Nanobody design against a BLUF domain-containing protein from Brevundimonas

The nanobody covered a largely helical surface of its target, a BLUF domain-containing protein from Brevundimonas. The main helix presented aliphatic side chains at one end and a glutamine and an arginine toward the other, and nearby lay a loop carrying a glycine and a tryptophan. All structures and binding outcomes described here were predicted by computer, and none was measured.

Target sequence: MSLNLERVLYTSRARGNSDSLMMQVDILATSQRNNARDDLTGALLIHDGRFLQVLEGAAQDLDRLMTRLAGDPRHDEVVVIERKPIPTRGFSGWTMASVRVTPALEETLRATVDGAGAPQQTIERMQDAVLAQAA

Starting nanobody: EVQLVESGGGLVQPGGSLTLSCAASGFTISNYNMAWYRQAPGKKRELVAGVFGFGIELYMDSVKGRFTISRDNAKNSVYLQMNSLRAEDTAVYYCAAGVGFLDKADMKYWGQGTLVTVSS

The two are predicted to dock like this:
């Protein structure tokens, strides 16, 4: 089987109350259900009215996902920061991990939303946070 | 082989307390939402409490304030602390693991159940 793995990092603006516990459950649980169906892995950070998300999977599965995200009424202002081929998954086993904001992530998140961020560093900090939270 | 094994059930008086344990093997629970369900005689299996992989806990209204779910990823285990037990809490309690929501259809793995009897 040919492995055609890609990774996308994107940000968007949440519509509605992203601080609501019920909204967070709905977003994360729906993502887990859909990602399990589509063999996607990744992580989501919700902070200060914005989403920062990294997703991994086959290119054609990511194409379908990005089409679905463009039509999702729970957010707008979708900006793809980076999409590229990858040799292996960085979030293997997580259909959607939730990333808690740390001081280091907050600084990186602000830069990434403003377009000044370093995508690889941002993803690595999200990976580190997921591993620390799983421990 | 994936297994969820419940323990800690038994006979307890009304007002008493019990701690249920669920040990997972064959997979790592940190990536999963974990839940306790129960089934009383003649009733459908119902969600009691759950903890998402992302940390949020949910409880059915009748156990809120009395039961506490917790997870220990290092021990690959989930617990249900049951306080102020009532006769209507009598049921077989099941541990379950899944992704998505906490609905029965989202649960991929189930334990065999442990019986809790609350009786004078």
């Amino acid at each position: 089987m040919s492995l055609n793995l890609e990774r996308v990092l994107y940000t968007s603006r949440a519509r509605g109350n992203s601080d609501s516990l019920m909204m967070q459950v709905d977003i994360l649980a729906t993502s887990q259900r859909n990602n399990a169906r589509d063999d996607l892995t990744g992580a989501l950070l919700i902070h200060d009215g914005r989403f920062l998300q990294v997703l991994e999977g086959a290119a054609q599965d990511l194409d379908r996902l990005m089409t679905r995200l463009a039509g999702d009424p729970r957010h707008d202002e979708v900006v793809v920061i980076e999409r590229k081929p990858i040799p292996t998954r960085g979030f293997s086993g997580w259909t959607m991990a939730s990333v808690r904001v740390t001081p280091a992530l907050e600084e990186t998140l602000r830069a990434t939303v403003d377009g000044a961020g370093a995508p690889q560093q941002t993803i690595e900090r999200m990976q580190d946070a997921v591993l620390a939270q799983a421990a | 082989e994936v297994q969820l094994v419940e323990s800690g059930g038994g006979l307890v008086q009304p007002g008493g307390s019990l701690t249920l344990s669920c040990a997972a093997s064959g997979f790592t629970i940190s990536n999963y939402n974990m839940a306790w369900y129960r089934q009383a005689p003649g009733k459908k299996r119902e969600l009691v409490a759950g903890v998402f992989g992302f940390g949020i806990e949910l409880y059915m209204d009748s156990v809120k304030g009395r039961f506490t779910i917790s997870r220990d990823n290092a021990k690959n285990s989930v617990y249900l602390q049951m306080n102020s037990l009532r006769a209507e809490d009598t049921a077989v309690y099941y541990c379950a693991a899944g992704v998505g929501f906490l609905d029965k259809a989202d649960m991929k793995y189930w334990g065999q159940g442990t019986l809790v009897t609350v009786s004078s």

Residues are numbered sequentially along each chain, without an antibody numbering scheme. In the starting model, the binder's CDR2 lay against target L21, V25, L28 and S98, while CDR3 followed the helix from D26 to R33. CDR1 reached target Q32, G93, W94 and A134, and the binder's framework residue N73 hydrogen-bonded to the backbone of A134. Each design was made from the best one so far, the incumbent, and compared with it.

1. F52N, in CDR2, gave a large predicted loss against the starting design. Binder F52 had rested on target V25, in the aliphatic stretch of the helix, and with asparagine there the complex could not be modelled with confidence. A short, polar amide was probably a poor substitute for a ring that covered a nonpolar side chain. The starting design remained the incumbent.

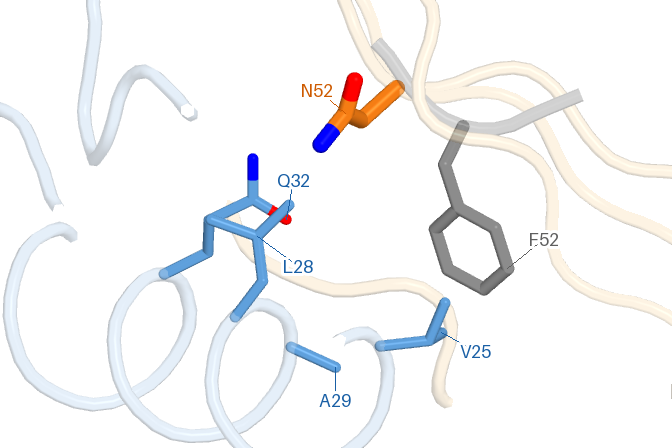
F52N is shown near target V25, L28, A29 and Q32, with the old side chain in gray, the new one in orange and the target's residues in blue. These views use one predicted model apiece and draw its polar contacts as dashes; the description keeps to bonds found in a majority of the models.

2. D106R, in CDR3, made a far poorer predicted binder and was dropped. Binder D106 had formed a salt bridge with target R33, as had binder D103, and the variant had no reliable placement on the target. Reversing the charge would remove an attraction and bring one arginine close to another, which is the likely reason for the loss.

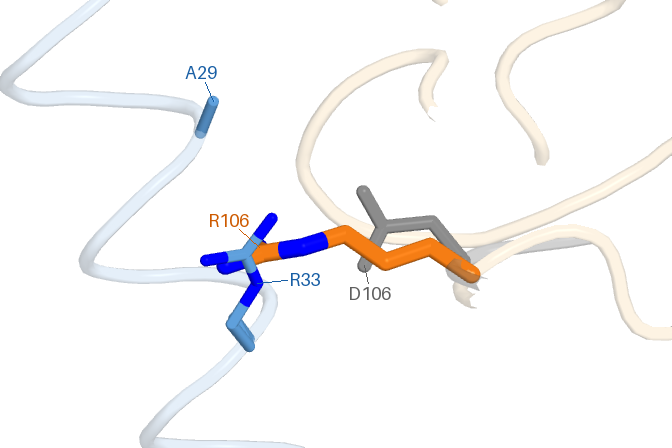
D106R is overlaid on the earlier design's pose, beside target A29 and R33.

3. With I56L, in CDR2, predicted affinity was much lower, so isoleucine stayed. Binder I56 had sat against target L21 and V25, whereas the leucine design yielded no trustworthy arrangement of the two proteins. These side chains have the same size and similar hydrophobicity, but isoleucine branches closer to the backbone. That shape may have mattered for the fit or for the loop's conformation, although the contacts alone did not explain so large an effect.

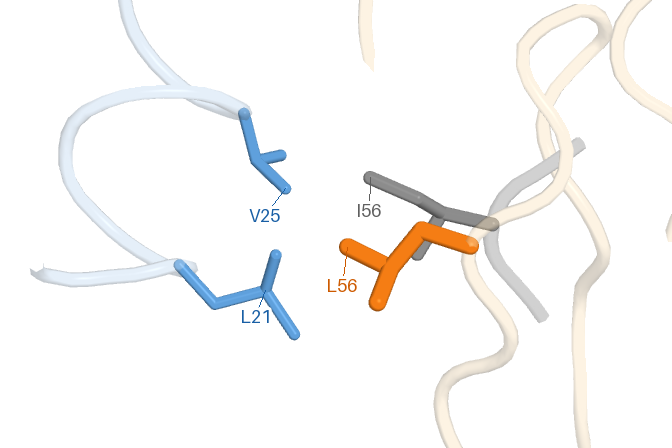
I56L is shown with target L21 and V25.

4. N31F, in CDR1, gave a predicted gain and became the incumbent. Binder N31 had lain against target G93 and W94, hydrogen-bonding to W94 and to the backbone of G93. Phenylalanine gave up those hydrogen bonds but kept contact with both residues. Glycine leaves its backbone accessible and tryptophan offers a broad nonpolar surface, so this loop plausibly suited an aromatic ring. The hydrogen bonds may also have been worth little, since polar groups must shed water to form them.

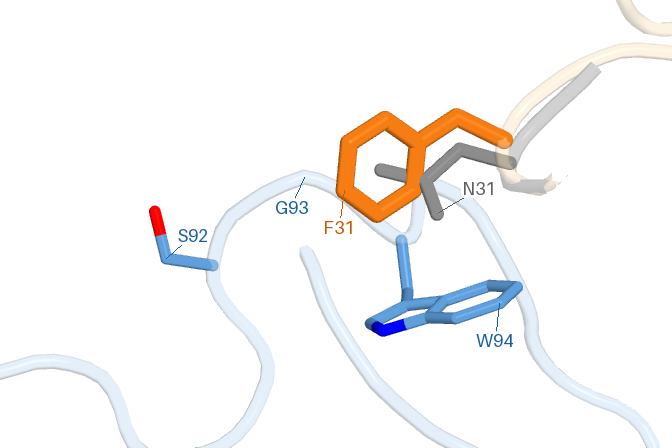
N31F is shown beside target S92, G93 and W94.

5. N33D, made in CDR1 of the N31F incumbent, was expected to hurt binding severely and was not kept. Binder N33 had hydrogen-bonded to target Q32, and no dependable complex emerged with aspartate. The replacement nearly preserved the shape of the side chain, but it removed the amide's hydrogen-bond donor and added a negative charge. Either change could have spoiled the pairing with a neutral glutamine.

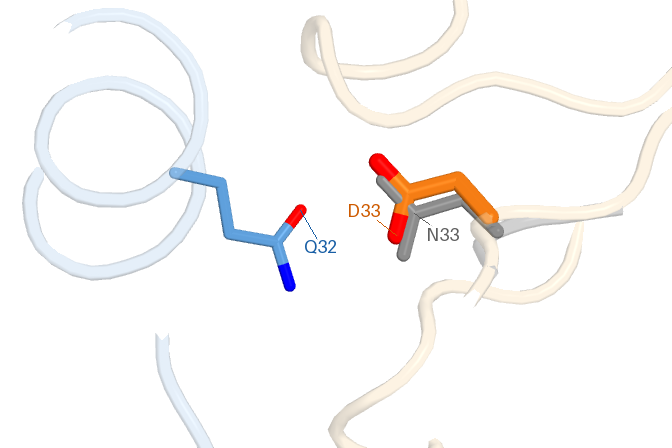
N33D is overlaid on the earlier design's pose, next to target Q32.

6. S30Y, in CDR1, brought a large predicted loss, leaving N31F as the incumbent. In that incumbent, binder S30 only grazed target W94. Tyrosine reached target Q133 and A134, but the neighbouring binder residue, F31, lost its contact with target G93. The bulky ring may have shifted CDR1 away from a better fit on the target loop, so that its own new contacts did not make up for the disturbance.

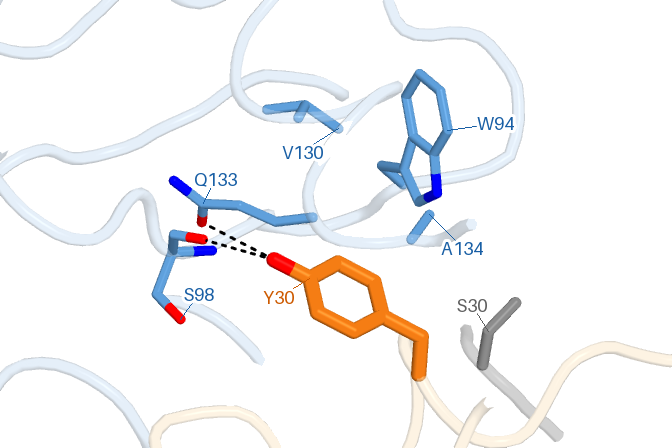
S30Y is shown among target W94, S98, V130, Q133 and A134.

7. F101G, in CDR3, produced a much poorer predicted binder and was set aside. The ring of binder F101 had spread across target D26, A29, T30 and R33, spanning about two turns of the helix. With glycine, the binder's position became uncertain. Removing the side chain would leave that surface uncovered and also make CDR3 more flexible, and both effects may have contributed.

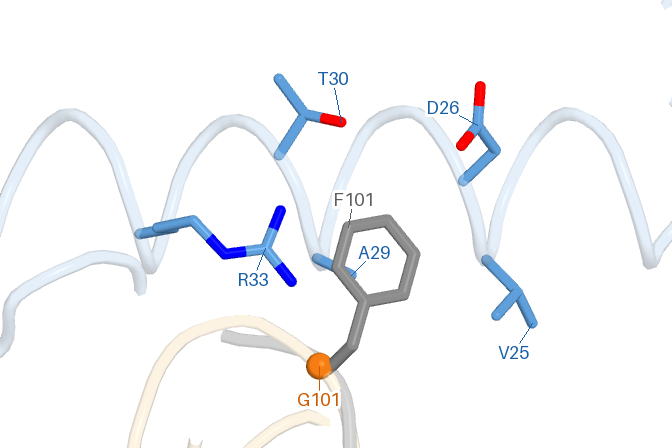
F101G is shown against target V25, D26, A29, T30 and R33.

8. With S30V, in CDR1, predicted affinity was higher, and S30V/N31F became the incumbent. Where the binder's serine had made only glancing contact with target W94, valine settled against it, alongside binder F31. A compact nonpolar side chain seemed to extend the coverage of the tryptophan without crowding its neighbour, since F31 still touched target G93. The contrast with tyrosine suggested that this position had room for only a modest increase in size.

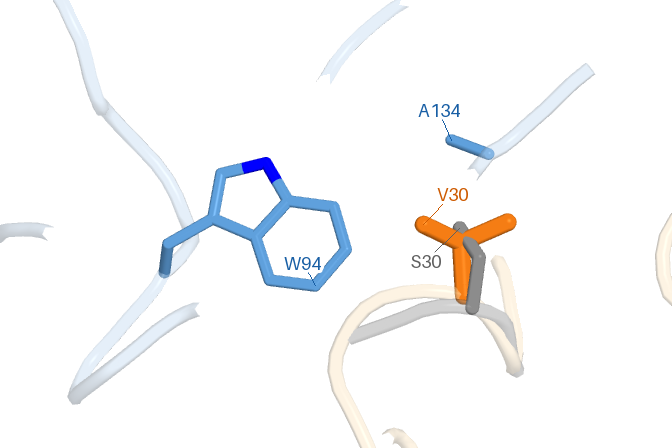
S30V is shown with target W94 and A134.

9. N33T, made on S30V/N31F, led to a steep predicted loss and was discarded. The incumbent's hydrogen bond from binder N33 to target Q32 gave way to a model too uncertain to assign contacts. Threonine is neutral and can donate a hydrogen bond, so added charge could not be the whole explanation for this position's sensitivity. Its hydroxyl sits closer to the backbone than the amide atoms of asparagine, and it may have lacked the reach or direction to meet Q32.

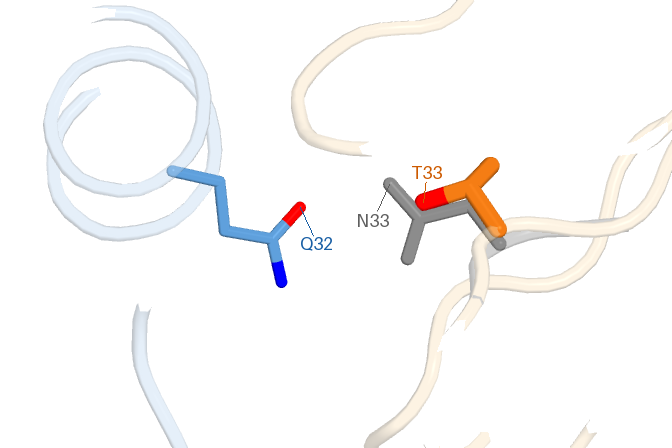
N33T is overlaid on the earlier design's pose, with target Q32.

10. N33D, tried again with V30 now in the binder, once more left predicted affinity far lower. Binder N33 had still been paired with target Q32, and the aspartate design again could not be placed reliably. The improved packing at binder position 30 evidently did not compensate for changing the amide, and the incumbent stood.

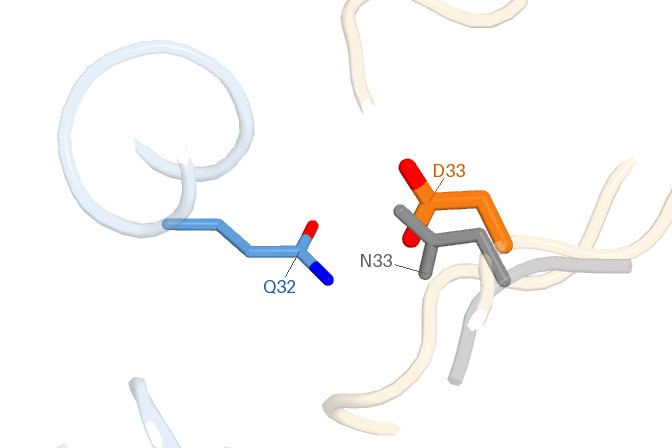
N33D is shown beside target Q32.

11. G100E, in CDR3, was expected to hurt binding greatly and was not carried forward. Binder G100 had hydrogen-bonded through its backbone to target Q32, and the glutamate design gave no convincing bound structure. Such a bond does not in itself require glycine. However, glycine lets a loop approach a surface closely and adopt backbone angles that other residues resist, so the added side chain may have interfered with either.

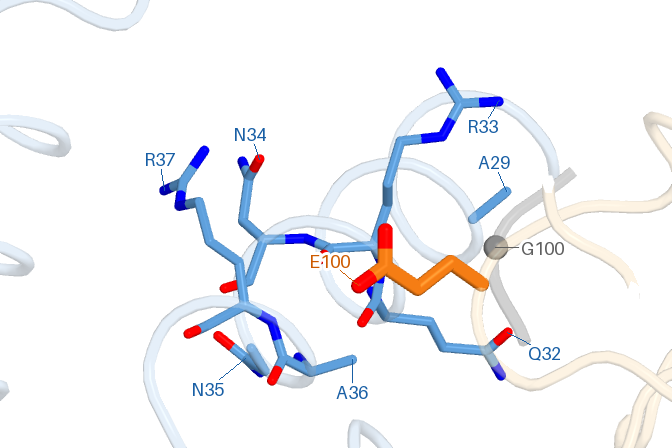
G100E is overlaid on the earlier design's pose, near target A29, Q32, R33, A36 and R37.

12. N33G, in CDR1, was a far poorer predicted binder than the incumbent, which was retained. Glycine removed the side chain with which binder N33 had hydrogen-bonded to target Q32, and the binding arrangement was left unresolved. Because glycine adds neither bulk nor charge, the simplest reading of this result, together with those for aspartate and threonine, was that the asparagine amide itself mattered.

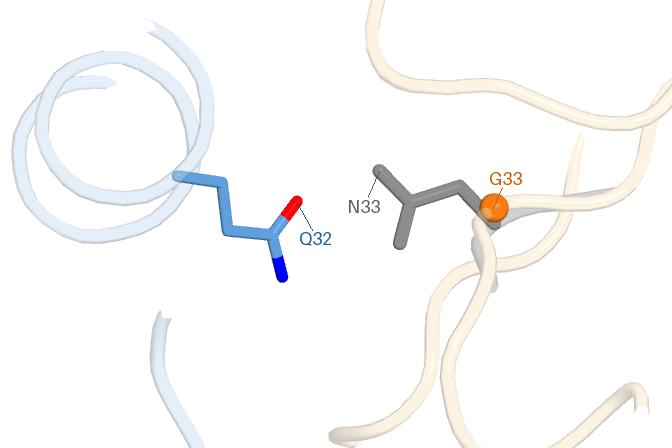
N33G is overlaid on the earlier design's pose, alongside target Q32.

13. F54Y, in CDR2, left predicted affinity about the same, and the incumbent kept phenylalanine. Binder F54 had contacted target V25, L28 and S98. Tyrosine stayed against L28 and S98 but no longer engaged V25. The shared aromatic ring probably supplied most of what this position contributed, with the extra hydroxyl tolerated but offering no clear benefit.

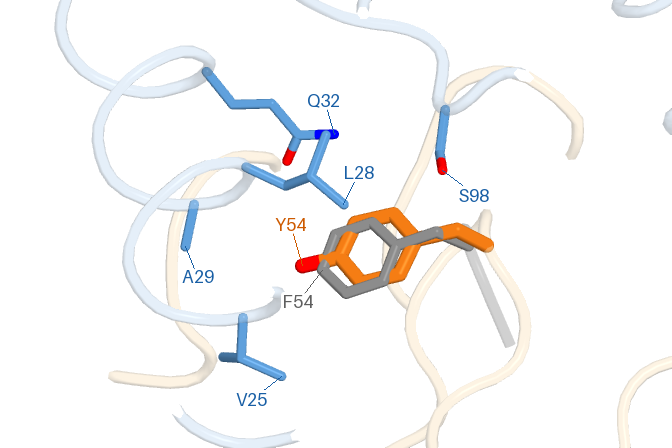
F54Y is shown with target V25, L28, A29, Q32 and S98.

14. G100Y, in CDR3, caused a large predicted loss and was dropped. Whereas the backbone of binder G100 had bonded to target Q32, the tyrosine design had no well-defined position on the target. Tyrosine is uncharged, so its resemblance to glutamate in outcome pointed toward limited space or backbone strain as a common cause.

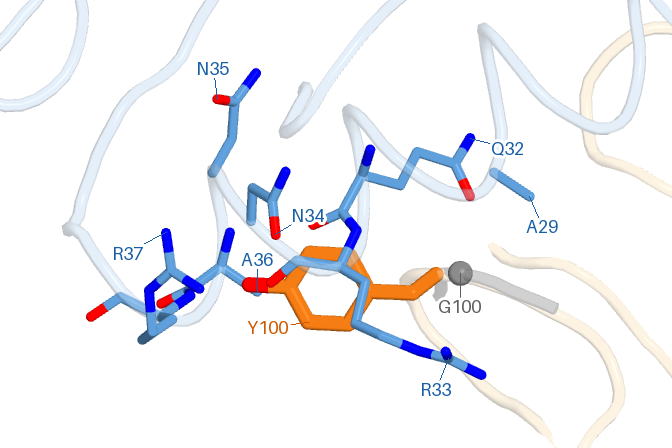
G100Y is overlaid on the earlier design's pose, among target A29, Q32, R33, A36 and R37.

15. With G100H, predicted affinity was again much lower, and the incumbent was unchanged. No credible complex was obtained to show whether the backbone hydrogen bond to target Q32 could survive. Histidine is smaller than tyrosine but still substantial, and the result fitted the same inference of a close approach that depended on glycine. Small replacements such as alanine were not tested.

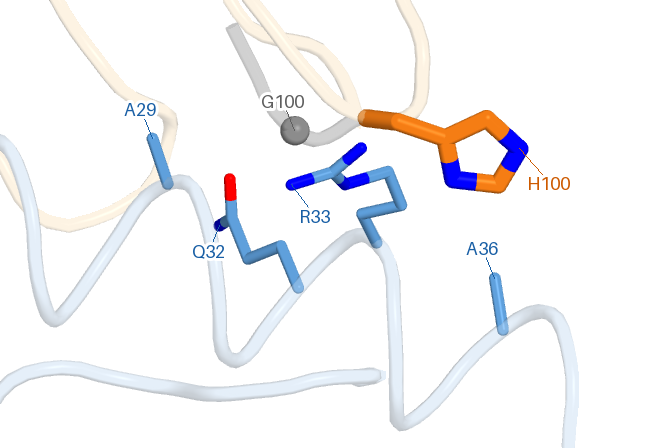
G100H is shown near target A29, Q32, R33 and A36.

The best design overall was S30V/N31F. It was a far better predicted binder than the starting nanobody, and its interface was modelled with confidence. Both replacements lay in CDR1, and each had brought a predicted gain when it was added.

Final nanobody: EVQLVESGGGLVQPGGSLTLSCAASGFTIVFYNMAWYRQAPGKKRELVAGVFGFGIELYMDSVKGRFTISRDNAKNSVYLQMNSLRAEDTAVYYCAAGVGFLDKADMKYWGQGTLVTVSS

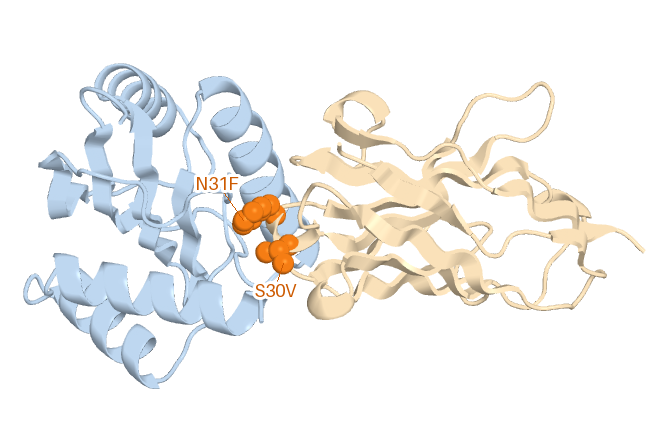
The whole final complex is shown with the target in pale blue, the binder in pale orange and the side chains changed by S30V/N31F as orange spheres.

At the target's G93 and W94 loop, the predictions favored nonpolar packing, with an aromatic phenylalanine at binder position 31 and a compact valine at 30. Over target L21, V25 and L28, they favored a hydrophobic CDR2, with phenylalanine at 52, isoleucine at 56 and either phenylalanine or tyrosine at 54. Farther along the helix, they favored the broad ring of binder F101. Target Q32 was best matched by the amide of binder N33 and the backbone of binder G100, and target R33 by the acidic binder residues D103 and D106, although D103 was never varied.

The binder changes to avoid, according to these predictions, were a bulky ring at 30, loss of the ring at 52 or 101, a sizeable side chain at 100 and a positive charge at 106. Even the conservative-looking N33D and I56L carried large predicted losses, so similar size or chemistry was no assurance of a fit at those positions.